The target is a tyrosine-type recombinase/integrase from Bacteroidales, possibly a single domain of it. The binder is a nanobody, and both chains are numbered sequentially, without an antibody numbering scheme.

Target: MDPIKNLTVSAKKRQPLTKSMLRRLNDYLSEHDKWMLLACRMEYYTFIRPGELRHIRINDISVKDMQIFVSGEISKNKRDANVAINREILTLMLDLGLFDYPGGMYIFGPGLRPSATIGDKNLFSREWCKLRSTLGWSPCYQFYSLKDSGIRDLANSAGIVVARDQARHTDISTTNRYLKGRDQPVHEEVIAFRGVL

Starting nanobody: QVQLQESGGGLVQPGGSLRLSCAASGRLFSDVFLSWFRQAPGKEREFVAVASWSAGRIFYADSVQGRFTVSRDDAKNTVYLQMNSLKPEDTAVYYCAILPDNGGDNFNFYWGQGTQVTVSA

The site on the target combines helical residues, including N59, R87, L90, T91, L94, D95, F99 and D100, with loop residues, including I61 to K64 and M66. Every structure and binding effect here is computed; nothing has been measured. Changes are always in the binder, and each is judged against the working design, the best one so far.

## Design 1: R57M

R57, in CDR2, lies against the target's M66 and forms a salt bridge with its E188. Predicted engagement of the target wanes with R57M. Methionine keeps the M66 contact but has no charge to offer E188, which may be the cost in this setting. The starting nanobody remains the working design.

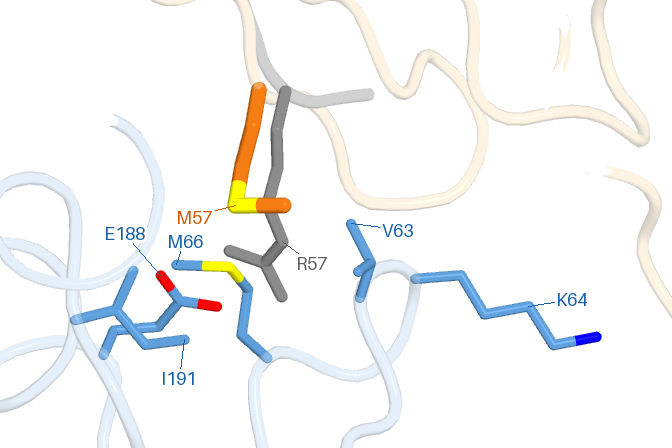
R57M beside target V63, K64, M66, E188 and I191, with the old side chain gray, the new one orange and target residues blue. Throughout, dashed lines are the polar contacts of just the one model drawn; the text counts only contacts that most of the models share.

## Design 2: F59P

The ring of F59, also in CDR2, rests on the target's M66, R87 and L90. The model suggests that F59P loosens binding severely, and it cannot place the binder with any confidence. Proline removes the aromatic surface and a backbone NH, so both the packing and the local strand probably suffer. We keep F59.

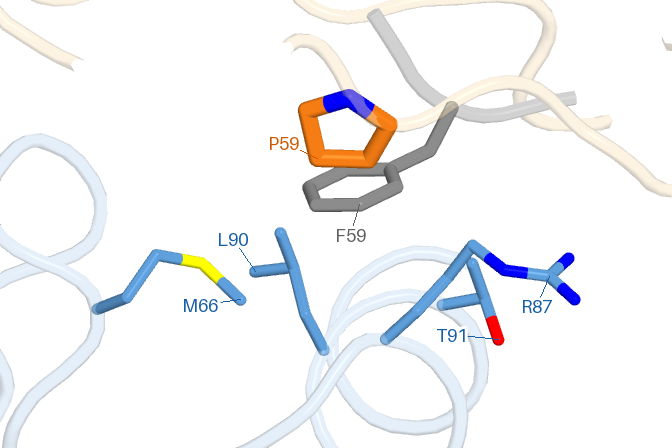
F59P with target M66, R87, L90 and T91.

## Design 3: G104L

G104, in CDR3, only grazes the target's N59. With G104L, predicted binding holds about steady. The leucine finds no lasting partner, so its extra nonpolar surface apparently goes unused, and the glycine stays.

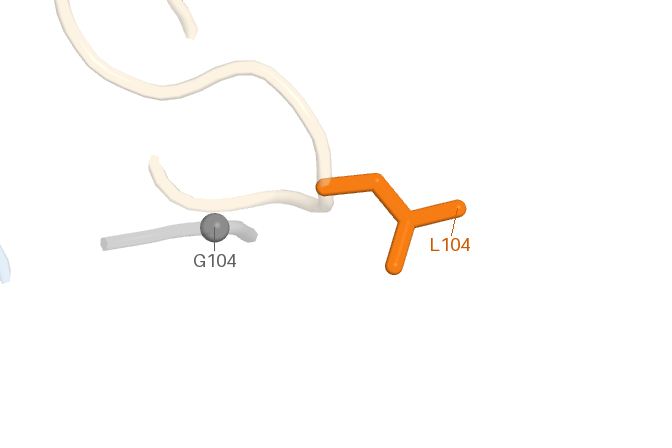
G104L, with the old binder laid onto the new pose and no target residue near enough to draw.

## Design 4: D31E+N106G

D31, in CDR1, makes a salt bridge with the target's K64, while N106, in CDR3, brushes the target's G103. Together the changes produce roughly equivalent binding in the model. E31 lies against K64 without the bridge, G106 has no persistent contact, and the binder's F109 loses target L94. Either these interactions matter little or their effects offset. Neither change is kept.

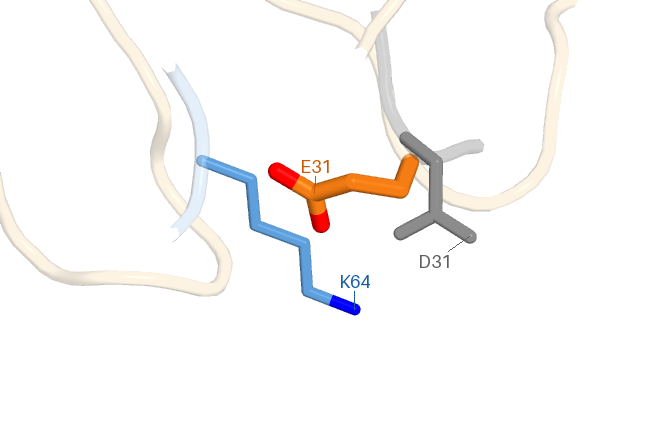
D31E next to target K64.

## Design 5: S52L

S52, in CDR2, has no stable contact with the target. In the S52L variant, the predicted association is stronger than in the working design. Leucine reaches the target's V63 and M66, probably covering a greasy patch that serine is too small and polar to use. S52L joins the working design.

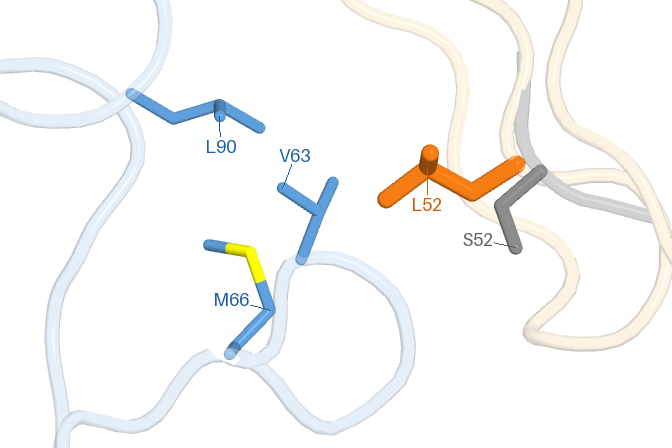
S52L with target V63, M66 and L90.

## Design 6: S54E

S54, two residues along CDR2, also lacks a regular partner. Predicted engagement persists essentially unchanged with S54E. The glutamate makes no consistent contact either, as we might expect of a side chain facing solvent. We keep the serine.

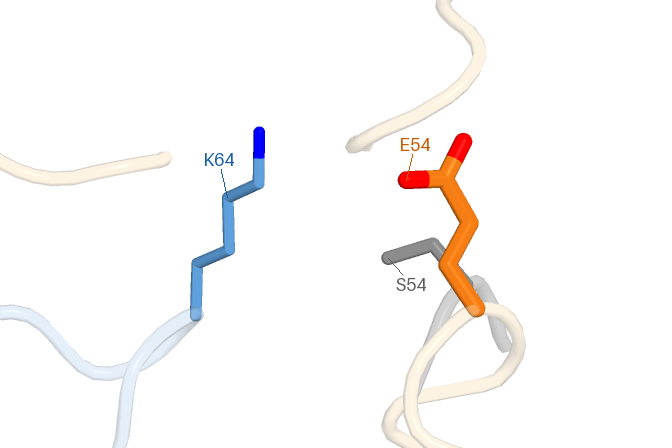
S54E near target K64.

## Design 7: F107M

F107, in CDR3, sits against the target's I58 and F99. The modeled complex suggests that F107M leaves binding about where it was. Methionine retains F99 and trades I58 for N59, so an aromatic ring seems unnecessary here. The change is not carried forward.

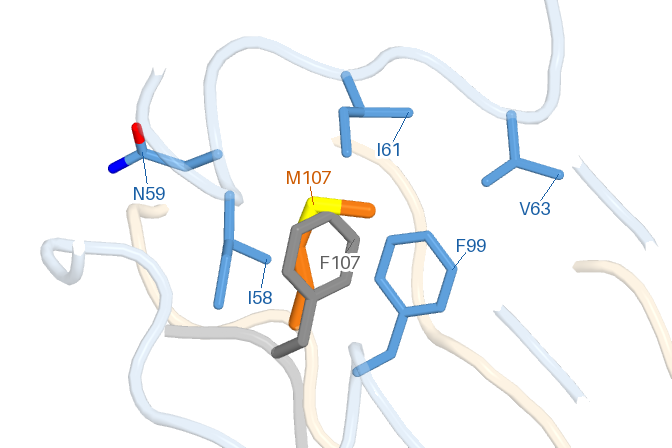
F107M among target I58, N59, I61, V63 and F99.

## Design 8: F109S

F109, late in CDR3, also leans on the target's F99. With F109S, predicted binding improves over the working design.

Locally, contact is lost: serine only skims F99, and the binder's F107 lets go of it too. But the binder's D101 now lies against target V63 and hydrogen-bonds to the backbone of V63 and K64. Removing the ring probably lets CDR3 settle differently, bringing a carboxylate up to the target loop's main chain. The working design becomes S52L+F109S.

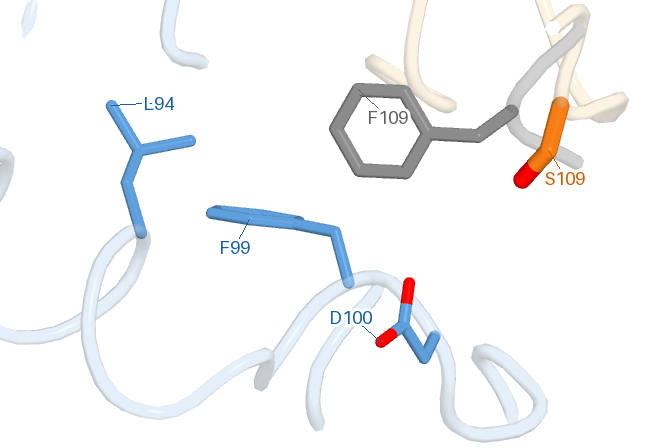
F109S with target L94, F99 and D100.

## Design 9: V32L+S54E

Neither V32, in CDR1, nor S54 is in steady contact with the target. V32L+S54E produces looser predicted binding than the working design. Neither new side chain picks up a partner, so the contacts offer no explanation. The earlier indifference to S54E puts suspicion on V32L, and the pair is dropped.

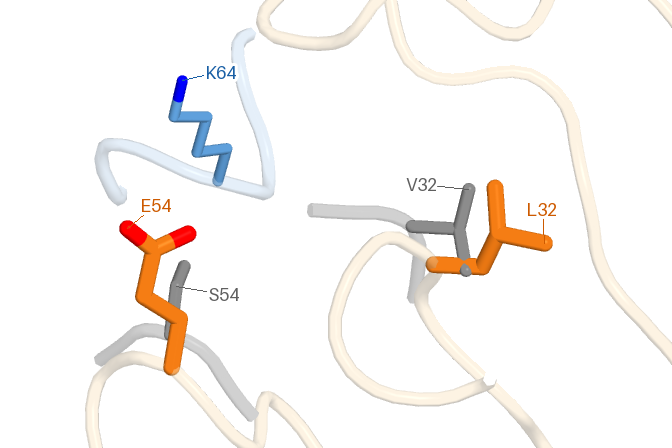
V32L+S54E near target K64.

## Design 10: V32L

Here V32, which has no regular target partner, changes alone. The modeled association is again weaker, so V32L is enough to incur a penalty. Leucine makes no lasting contact either. Perhaps the compact, beta-branched valine supports the shape of CDR1, though the contacts cannot tell us. V32 stays.

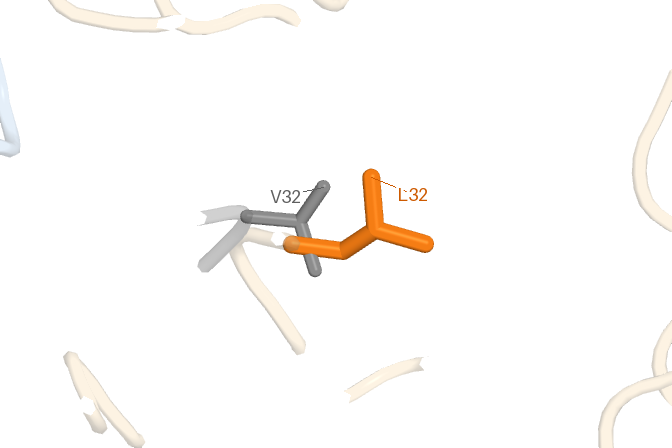
V32L, with no target residue within drawing distance.

## Design 11: G103P+G104D

In the working design, the binder's G103 lightly touches target I61, S62 and K64, and its G104 grazes K64. Predicted engagement falls sharply with G103P+G104D.

The proline meets target I58, and the aspartate brushes target N59 and G103. Meanwhile the binder's D101 loses its hold on V63, and its N102 loses a hydrogen bond to the backbone of target N59. Glycines permit backbone angles that other residues resist, so this CDR3 conformation may need one or both. We cannot divide the blame, and both glycines stay.

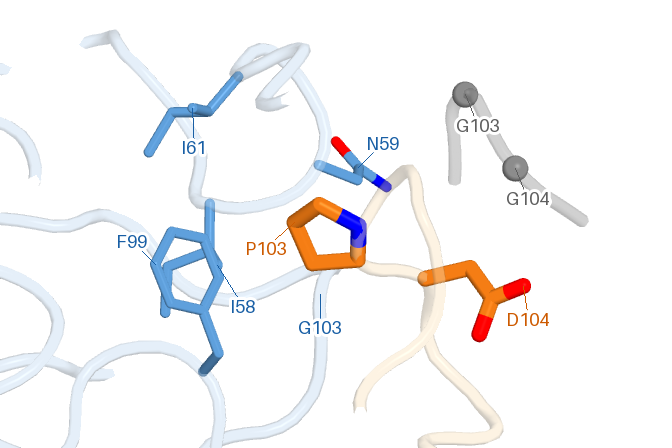
G103P+G104D with target I58, N59, I61, F99 and G103, the old binder laid onto the new pose.

## Design 12: S54D+D101T

S54 has no steady partner, whereas D101 rests on target V63 and hydrogen-bonds to the backbone of V63 and K64. The model suggests that S54D+D101T loosens binding.

D54 finds no partner, T101 just reaches target I61, and the binder's N102 leaves target N59. A new hydrogen bond from the binder's S109 to target D100 apparently fails to compensate. Losing the carboxylate at 101 is the likelier cause, although neither change is tested alone. Both are discarded.

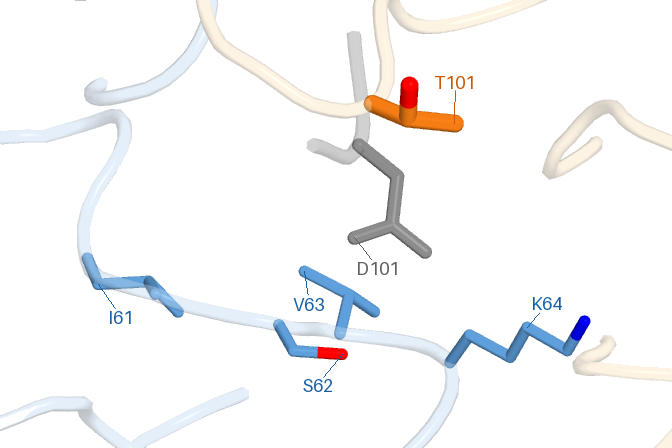
D101T beside target I61, S62, V63 and K64.

## Design 13: D31A+R57L

D31 lies against target K64 and forms a salt bridge with it; R57 touches target M66 and I191 and bridges to E188. With D31A+R57L, predicted binding improves.

Neither new residue holds a contact, yet the binder's L52 now reaches target L90 and its F59 reaches T91. Giving up the peripheral bridges may let CDR2 seat more closely against the helix. R57M also gave up E188 and fared worse, but it had different neighbors, including S52 and D31, so removing that bridge is no general recipe. Neither change can be credited alone, and both enter the working design.

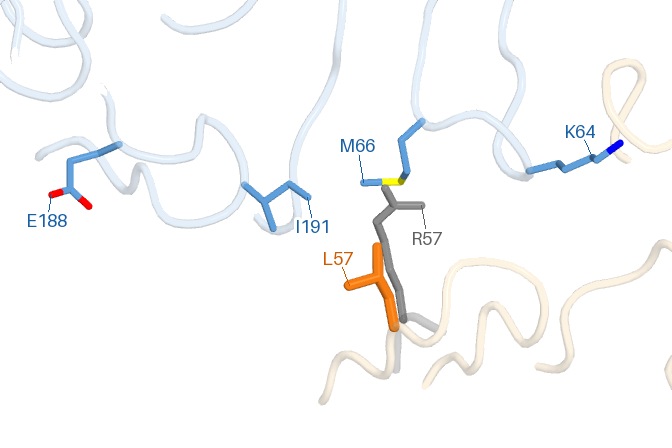
R57L with target K64, M66, E188 and I191.

## Design 14: S54E

In the new working design, S54 makes glancing contact with target K64. S54E once more produces about equivalent predicted binding, even though the glutamate now forms a salt bridge with K64. An exposed ion pair probably gains little more than it costs in lost hydration and mobility. The serine remains.

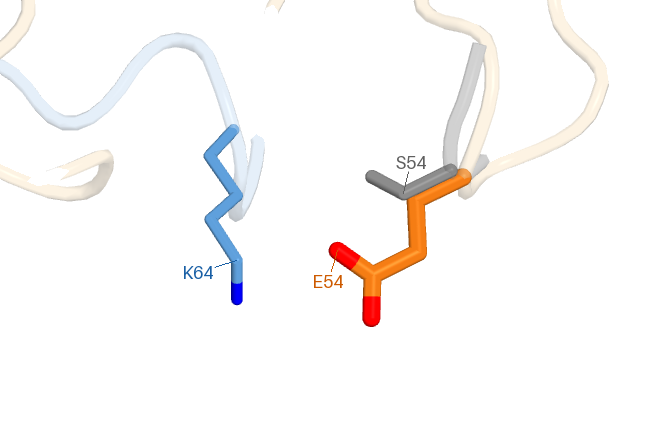
S54E alongside target K64.

## Design 15: P100M

P100, in CDR3, only brushes the target's F99. In the P100M variant, the predicted association is much weaker.

Methionine has no stable contact, the binder's D101 loses target V63, and its F59 loses T91. Its F33 gains target L94 and its S109 hydrogen-bonds to target D100, suggesting a shifted fit. Proline's rigid backbone likely matters because it positions D101, and we keep it.

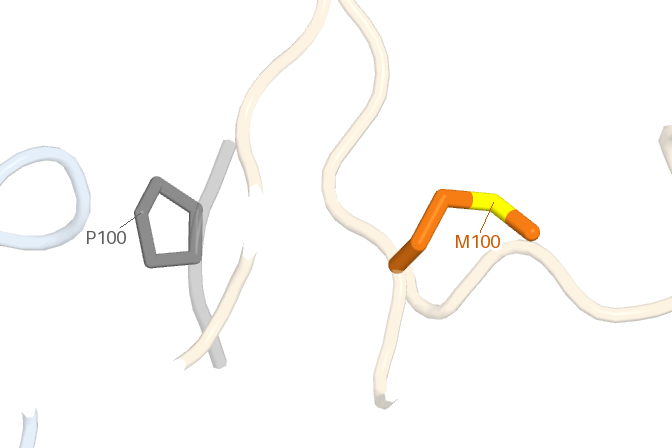
P100M, with the old binder laid onto the new pose and no target residue close enough to show.

## Design 16: F59V

F59 now spans the target's M66, R87, L90 and T91. Predicted engagement drops steeply with F59V.

Valine keeps R87 and T91 but loses M66 and L90. Target R87 also loses its hydrogen bond to the backbone of binder Y60 and its salt bridge with binder D62. Taken with F59P, this suggests that a large ring both covers the patch and holds the neighboring polar groups in place. F59 stays.

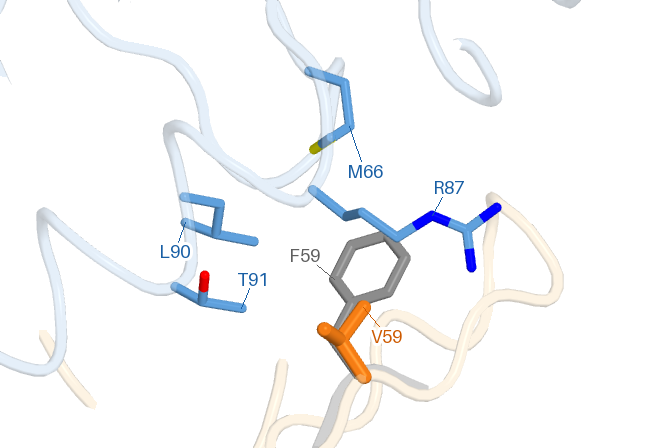
F59V with target M66, R87, L90 and T91.

## The final complex

The best design overall is design 13, carrying D31A+S52L+R57L+F109S. It is predicted to bind far better than the starting nanobody, with a confidently modeled interface.

Final nanobody: QVQLQESGGGLVQPGGSLRLSCAASGRLFSAVFLSWFRQAPGKEREFVAVALWSAGLIFYADSVQGRFTVSRDDAKNTVYLQMNSLKPEDTAVYYCAILPDNGGDNFNSYWGQGTQVTVSA

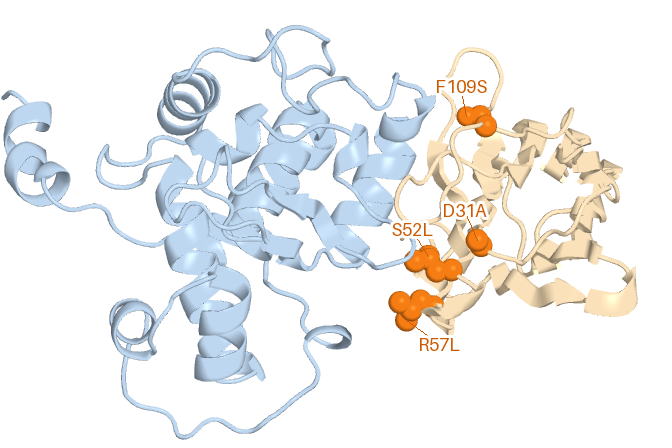
The whole final complex, target pale blue and binder pale orange, with side chains that differ from the start as orange spheres.

## What this target wants

The predictions favor a nonpolar center: a large aromatic at binder position 59 over target M66, R87, L90 and T91, and leucine at 52 over V63, M66 and L90. The binder's F37, F47 and V50 cover target L94, its F33 meets V63, and its L99 meets F99. Around these, binder R45 pairs with target D100, and binder D62 and the Y60 backbone hold R87. Of these supporting residues, none was varied, so their roles rest on the model's contacts alone.

In CDR3, the predictions favor D101 and N102 hydrogen-bonding to the target's backbone at V63, K64 and N59, apparently helped by proline at 100, the glycine pair at 103 and 104, and a small serine at 109. They argue against shrinking F59, replacing P100, stiffening the glycine pair or putting leucine at 32. An added salt bridge to target K64 brings no predicted gain, and the best design does without bridges to either K64 or E188.